# Side-chain requirements of a minibinder against a gammaproteobacterial transporter

## The starting interface

The starting design was a 63-residue minibinder whose short N-terminal helix, following loop and four strands lay against the strands and loops of a transporter from Gammaproteobacteria.

Target sequence: MRCTALLLSLVFSTAASAQEDAPPELAFDRPGIGFAASTLPRGGVALEAGLPSFSRDRDADGVLSTQYSADLALRIGVAGNVELQAFTSPWNHLRVAPRDAPTARSRGAGDLGIGLKVALPLPSDRHAVALLATTTFATGSRDFSEGATQYALGASYEYEVSDRWTGALYANVTRGGSEDSVTWAPSLSFAATDTVSTYLEAGFTHTDGEASSRIAGAGITWMASPTVQLDASFDVGLDDDSPDTQAGLGVSVYFN

Starting binder sequence: MSYYDQYLYMKHRGGYRPLSISAIKDILQIRESGNKVYVITKKHLYFFRNGKLRYELEVDADN

Modelled complex:
Amino acid sequence: MRCTALLLSLVFSTAASAQEDAPPELAFDRPGIGFAASTLPRGGVALEAGLPSFSRDRDADGVLSTQYSADLALRIGVAGNVELQAFTSPWNHLRVAPRDAPTARSRGAGDLGIGLKVALPLPSDRHAVALLATTTFATGSRDFSEGATQYALGASYEYEVSDRWTGALYANVTRGGSEDSVTWAPSLSFAATDTVSTYLEAGFTHTDGEASSRIAGAGITWMASPTVQLDASFDVGLDDDSPDTQAGLGVSVYFN
Amino acid sequence: MSYYDQYLYMKHRGGYRPLSISAIKDILQIRESGNKVYVITKKHLYFFRNGKLRYELEVDADN
Repeated sequence: MRCTALLLSLVFSTAASAQEDAPPELAFDRPGIGFAASTLPRGGVALEAGLPSFSRDRDADGVLSTQYSADLALRIGVAGNVELQAFTSPWNHLRVAPRDAPTARSRGAGDLGIGLKVALPLPSDRHAVALLATTTFATGSRDFSEGATQYALGASYEYEVSDRWTGALYANVTRGGSEDSVTWAPSLSFAATDTVSTYLEAGFTHTDGEASSRIAGAGITWMASPTVQLDASFDVGLDDDSPDTQAGLGVSVYFN
Repeated sequence: MSYYDQYLYMKHRGGYRPLSISAIKDILQIRESGNKVYVITKKHLYFFRNGKLRYELEVDADN
């Protein structure tokens, strides 16, 4: 079975049945490192999928690791500035190819997480801030699970520089198991047309007991309808603990 | 979740599994580099990071 093509076809079929009435300020969390500094309106629902996500890394000993994943996130607006989330990676495929040794593979589901996003009331339309608290449970297959409950608190700030340019800063702290991490990620977005946007981003992660991770990348979004977004993105690593290449294709659908 | 979060999952986060290298039978190769150890047998590739088993992958059956 060609999983990527089948999954995309299934998501497109679902999108065709979605509500056509979009709120004026609809923002999906995909793509990119952070999340939108806004919540869905009360009663609004979004389903956001990565189909596929891709990561590739070759270490100093020439061992090549490649992972394909499917990602799903469900977002539900429960008040004017409060949103609930559920997310998981239901399908993951890891390939490890050492030099001069046979290739090895693993497949499985990732952990299930839940989240609460709150948009902070601000006096200016040019500034937006949202906080996201998440808990991720060790429900996945052993190779694709944290093995312990994880807790995270994230913040996203967006500043509308002009009608077409938005700057953003994302930060996240994650705690669980024996390792804690901190991520921050600046980005700059450009509304090229009424339906097409592009962005540049960088990501910086520090994890206890590991070398820092640094990446940079770009993406594009297309509102194929008022309630459906398509996206494509890629990132490259800048140090030893960063992937050589990451890429993704996604689809996000809003309905009410 | 972003694919950057999945990369962090692949590299830095993962379940602890209580399997020591001494329990692995019929080892063909061991490769060590810094905090990483790959143990290769006929059927599996075991990847350890910082002394903890991170992955147990199945070696491809096709030659």

In the helix, Y3 formed hydrogen bonds with target S233 and D235, while Y4 rested against target I33 and I215. The loop met target E146. The binder's fourth strand paired its backbone with target T103 and R105 and set L57 against target L94 and V96.

All structures here were modeled, and every binding effect is a prediction drawn from them, not a measurement. Each step was built on, and compared with, the best design so far, termed the current lead.

## The helix, the strands and the loop between them

The first step, Q6R, made no appreciable difference to predicted complex formation. Glutamine had formed a hydrogen bond with target D71; in a shifted pose, arginine instead bonded to target S233 and made a salt bridge with D235. The new polar contacts may simply have offset the old one, and the substitution was not kept.

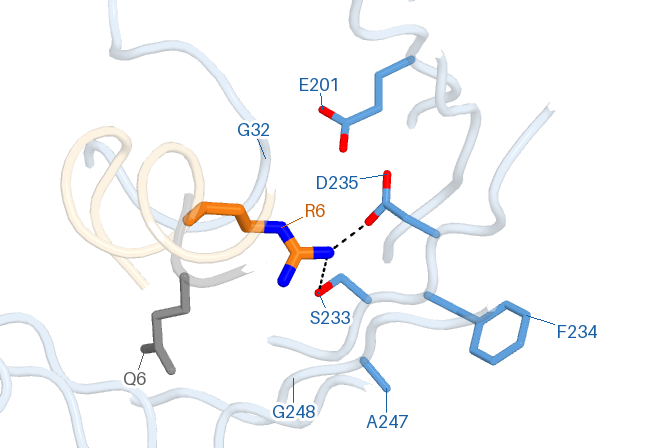
Q6R near target S233 and D235, with the earlier binder overlaid on the new pose, the old side chain in gray, the new in orange and target residues in blue. These views use one predicted model apiece and draw its polar contacts as dashes; the text counts only contacts that most of the models share.

With Q29N, the binder likely ranked below the current lead. Glutamine, in the first strand, had only grazed target D100 and A101, yet shortening it by a methylene left no reliable model of the complex. So light a contact does not explain the loss.

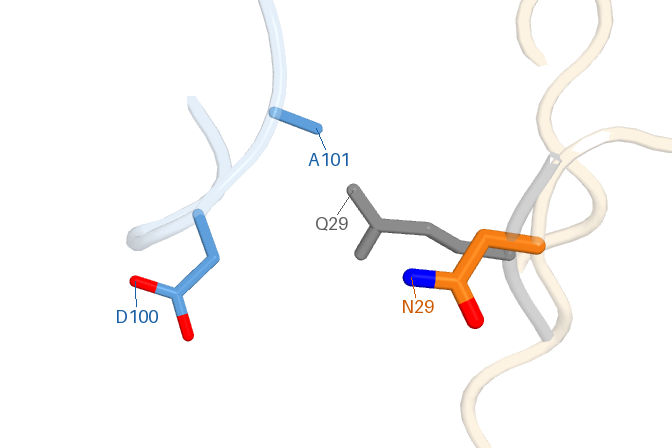
Q29N beside target D100 and A101.

The variant combining M1Y, G15S and S33R was predicted to underperform the current lead by a wide margin. The terminal methionine had lain against target F87, while G15 in the loop and S33 in the first strand had brushed target E146 and D61, respectively. All three replacements added bulk, but the variant could not be placed with confidence and no single substitution could be blamed.

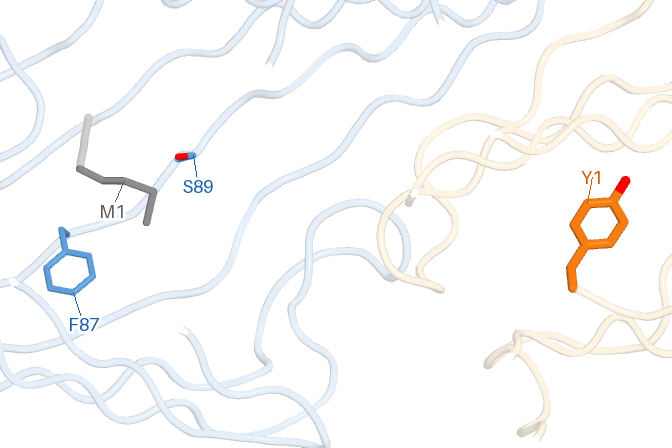
M1Y near target F87 and S89, with the variant overlaid on the earlier design's pose.

According to the prediction, E58D would make binding stronger. This fourth-strand residue shared a backbone hydrogen bond with target R105 both before and after, and elsewhere binder Y16 gained packing against target E146. The shorter acid may have acted indirectly, since its own contact was unchanged. The variant became the current lead.

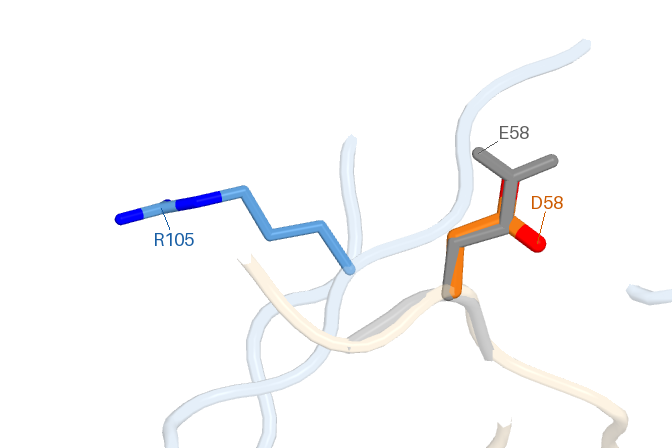
E58D beside target R105.

Given Y3H, the variant was expected to fall short of the current lead. Histidine preserved the helix's hydrogen bonds to target S233 and D235, but lost tyrosine's packing on target S53 and G248 and the backbone bond to Q246. Binder Y16 also let go of target R142, E146 and G147. The smaller ring apparently supplied the polar groups without covering as much surface.

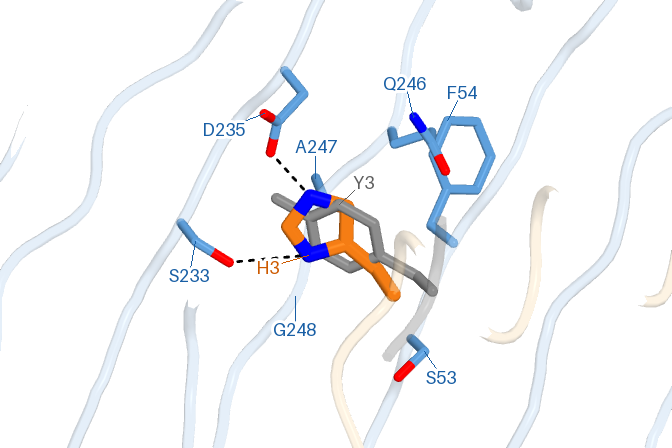
Y3H among target S53, S233, D235, Q246 and G248.

The E56H variant was predicted to lose much of its affinity. In the fourth strand, glutamate had formed a salt bridge with target R142 while its backbone bonded to target D143. With histidine, no dependable pose emerged. A largely neutral ring cannot reproduce that charge pairing, which suggests that the acid mattered here.

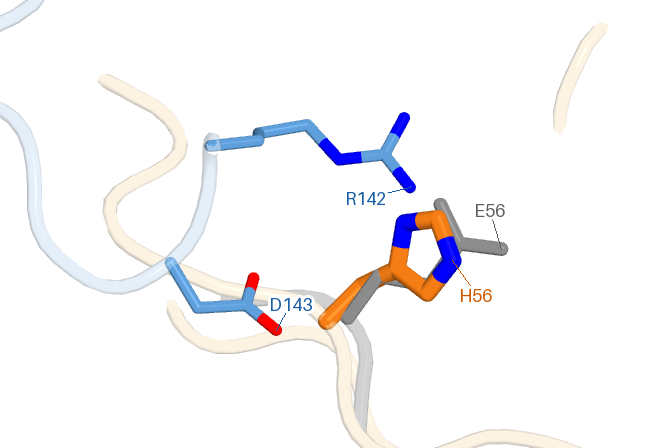
E56H beside target R142 and D143.

For R13N, the modeled consequence was a large loss in complex formation. The loop arginine had lain against target E146, whereas asparagine found no lasting partner. The pose moved, and binder Y3 left target S53, S233 and D235. New contacts from binder I40 to target P98 and from binder R49 to target E179 did not compensate. A long, positive side chain probably suited this acidic spot.

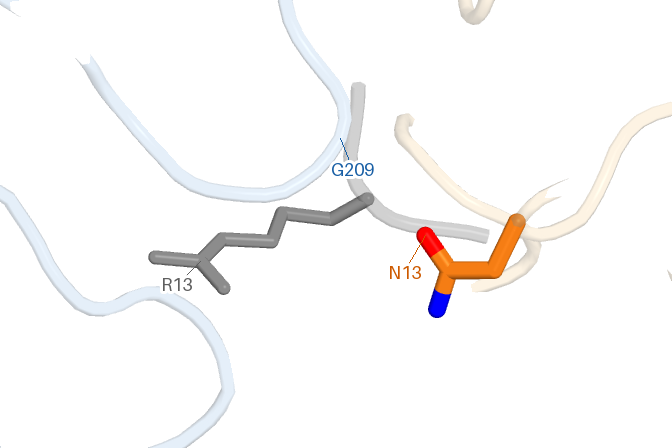
R13N near target G209, with the earlier binder overlaid on the new pose.

Carrying Y4R, R13Q and G14Y together, the binder was predicted to rank beneath the current lead. Y4 had packed on target I33 and I215 and bonded to T205 and S213; arginine merely skimmed target I33, G34 and F35. Q13, like asparagine before it, held no stable contact. Y14 packed on target G147 and S178, where glycine had scarcely reached S178 and E179. As the pose shifted, binder Y3 exchanged its S53, S233 and D235 contacts for target F87. Lost aromatic packing and lost charge were both plausible causes.

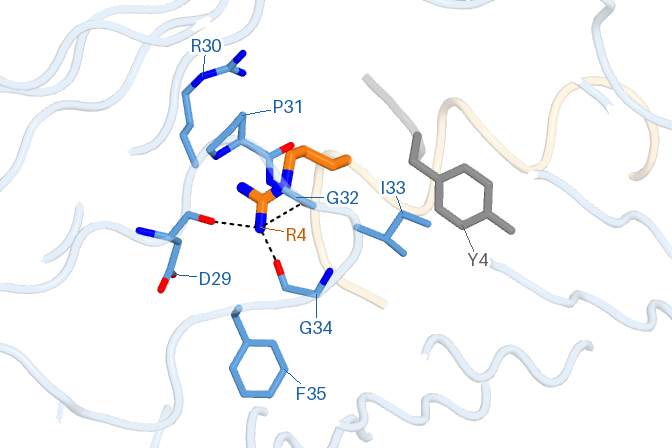
Y4R near target I33, G34 and F35, with the earlier binder overlaid on the new pose.

The R17F variant's modeled binding lagged far behind that of the current lead. This loop arginine had packed against target R142 despite their like charges, and had formed a salt bridge with target D143. Phenylalanine removed both the repulsion and the bridge, and left the pose uncertain. The arginine's favorable contacts seem to have outweighed its awkward neighbor.

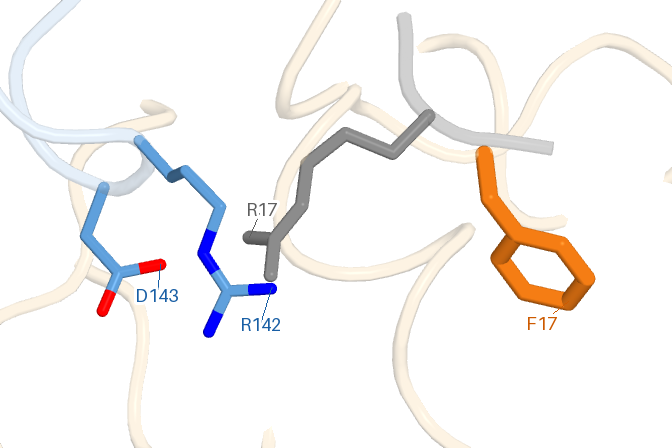
R17F near target R142 and D143, with the variant overlaid on the earlier design's pose.

S33Y was predicted to make binding much weaker. Serine's hydrogen bond to target D61 gave way to packing by the tyrosine ring, the binder moved, and its Y3 again parted from target S53, S233 and D235. A bulky residue here may have levered the binder out of position.

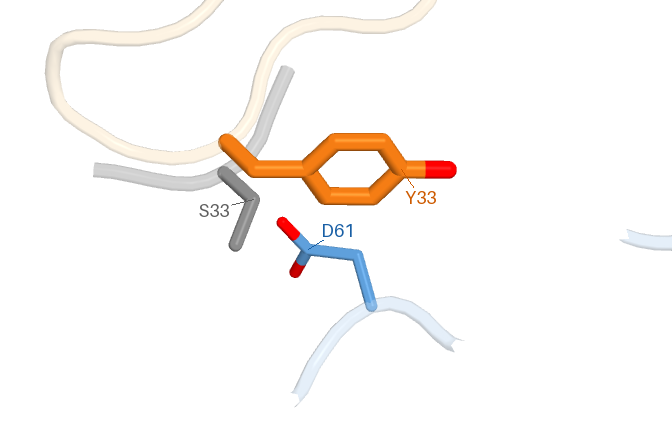
S33Y beside target D61.

Given Y9N, K11F and Y55N, the variant was expected to surpass the current lead. In the loop, Y9 had engaged target F144, S145 and E146, whereas N9 rested on target S69. K11 had formed a salt bridge with target D57 and packed on D241; F11 settled into a broad site made of target S55, R56, D57, S65, T66, Q67, L94 and P243. In the fourth strand, N55 gave up tyrosine's packing on target L94 but stayed against D143 and bonded to its backbone.

The pose shifted, bringing new bonds from binder H12, G15 and R31 to target S65, S145 and D61, respectively. Binder Y3 lost target S53, S233 and D235, so those contacts were evidently dispensable in this arrangement. Burial of the phenylalanine is an attractive explanation, but none of the substitutions was tested alone. All three passed into the current lead.

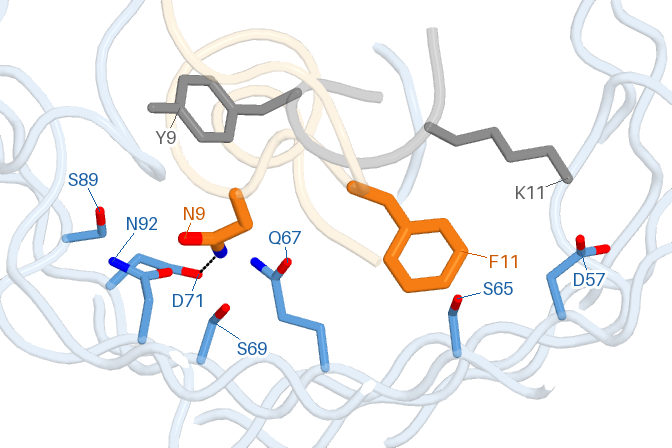
K11F and Y9N near target D57, S65, Q67 and S69, with the earlier binder overlaid on the new pose.

## The first strand and the N-terminal segment

The S33M variant was computed to lose affinity. Serine now sat lightly against target D59, A60 and D61, and methionine packed on A60 and D61. Although binder Y16 gained target S178, binder F11 lost target L94 and binder Y38 lost target V96. As with tyrosine, a larger residue at this acidic turn appeared to cost contacts elsewhere.

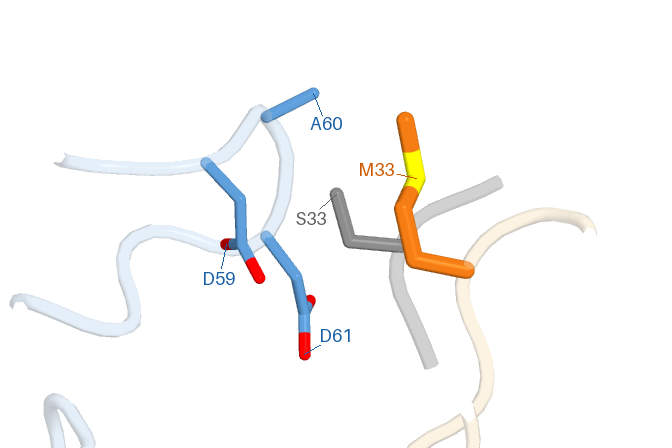
S33M beside target D59, A60 and D61.

S33N brought essentially no change in predicted complex formation. Asparagine grazed target D59, A60 and D61 just as serine had, while binder Y4 gained a hydrogen bond to target D29 and binder Y7 packed on target T136. Taken with the bulkier variants, this suggested that the position tolerated small polar residues. Serine was retained.

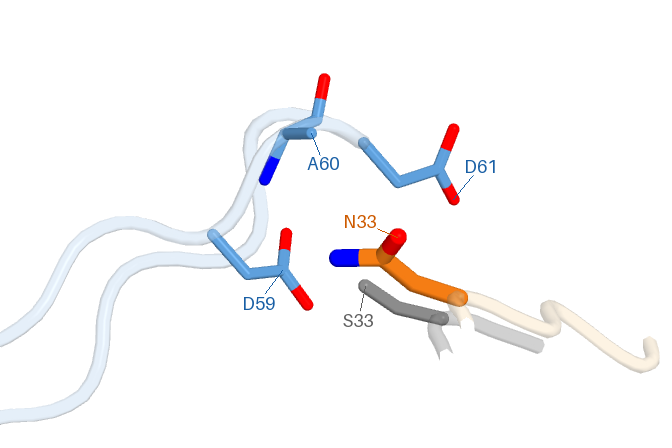
S33N beside target D59, A60 and D61.

With Y7L, the binder likely ranked far below the current lead. The helix tyrosine had packed on target A152 and formed a hydrogen bond with N172. Leucine, shorter and lacking a hydroxyl, made no persistent contact, and in the altered pose binder F11 lost target S55, R56 and D57. The tyrosine may therefore have helped to hold the neighboring loop in place.

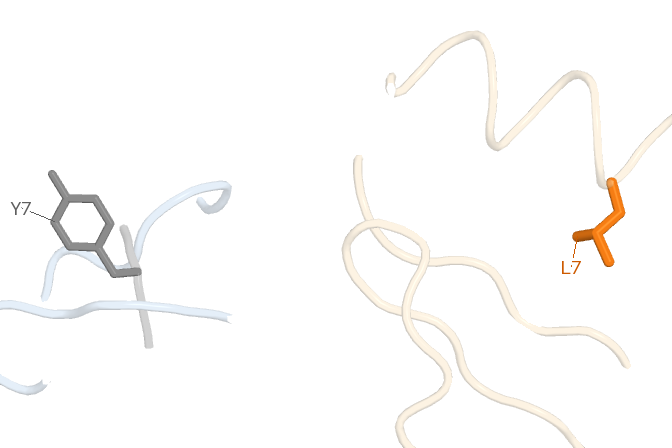
Y7L with the earlier binder overlaid on the new pose, and no target residue close enough to be drawn.

The E32V variant was predicted to outperform the current lead. Both glutamate and valine made only marginal contact with target D61. Elsewhere, binder M1 gained packing on target Q246, and binder Y4 and N9 bonded to target D29 and S55, respectively, while binder N55 lost its bond to the backbone of target D143. Valine favors strands and removed a negative charge near an acidic turn, either of which might have helped, though its direct contact did not explain the gain. E32V was carried forward.

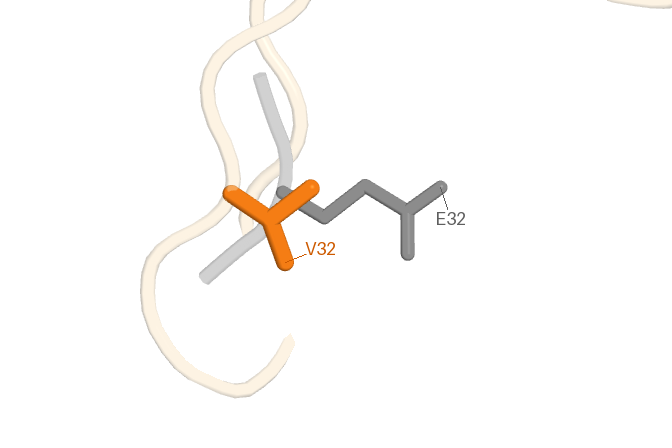
E32V, with no target residue close enough to be drawn.

Together, Q6M, M10K and R54W would be expected to weaken binding. Q6 had bonded to target Y170 and the backbone of I33, whereas M6 had no consistent partner. M10 had packed on target F144, S145 and E146; K10 only brushed target Q67. R54 had bonded to target S178 and formed salt bridges with E179 and E210, leaving W54 with just packing on E179. Binder N55 regained its backbone partner at target D143, but binder M1 lost target I215, S233 and D235. Each substitution removed interactions, so their shares could not be separated, and none was kept.

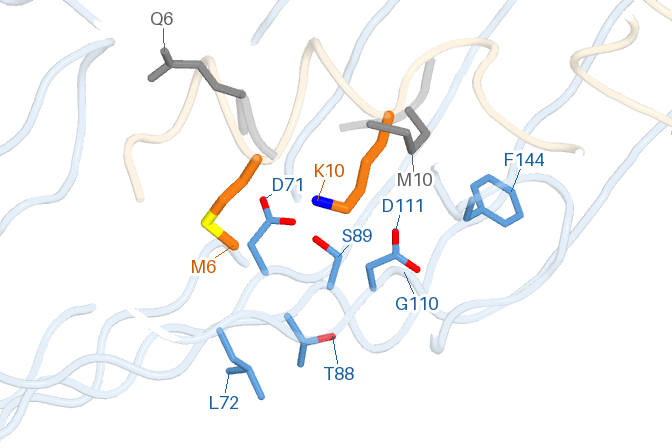
M10K and Q6M near target D71, T88, S89 and F144.

## The interface as a whole

The best design carried Y9N, K11F, E32V, Y55N and E58D. It was predicted to bind far better than the starting design, with a confidently modeled interface.

Final binder sequence: MSYYDQYLNMFHRGGYRPLSISAIKDILQIRVSGNKVYVITKKHLYFFRNGKLRNELDVDADN

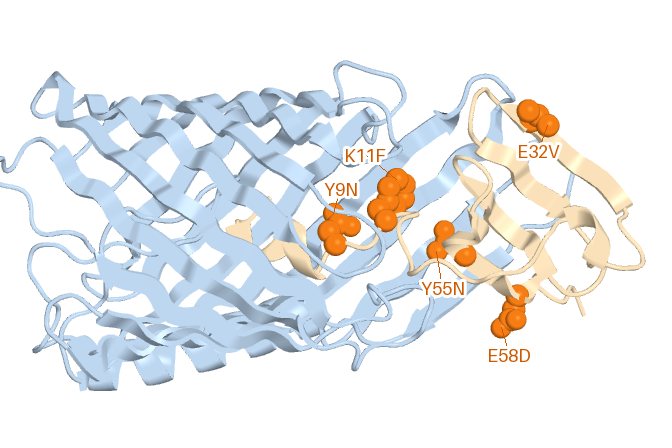
The whole final complex, with the target in pale blue, the binder in pale orange and side chains that differ from the start as orange spheres.

The predictions favored tyrosines along the helix. In the final pose, binder Y3 lay against target F35, L132 and Y170, Y4 bonded to target D29 and Q85, and Y7 reached target A152 and N172. Y7 had the most direct support in the rearranged interface. In the loop, the favored design placed phenylalanine at binder position 11 between target S55, Q67 and L94, with M10 against target F144, although neither was tested alone.

The fourth strand kept its backbone pairing with target T103 and R105, with hydrophobic L57 on target L94 and V96 and aspartate preferred at binder position 58. Charge appeared to matter nearby: the models favored an acid at binder position 56 opposite target R142 and, less certainly, arginine at 54 opposite target E179 and E210. In the earlier pose, they also favored keeping binder R13 and R17.

Beside the target's D59–D61 turn, the predictions favored valine over glutamate at binder position 32 and a small polar residue at 33. They argued against bulk at 33, shortening binder Q29, replacing the helix tyrosines with smaller residues, and exchanging salt-bridging side chains for rings unless other contacts made up the loss.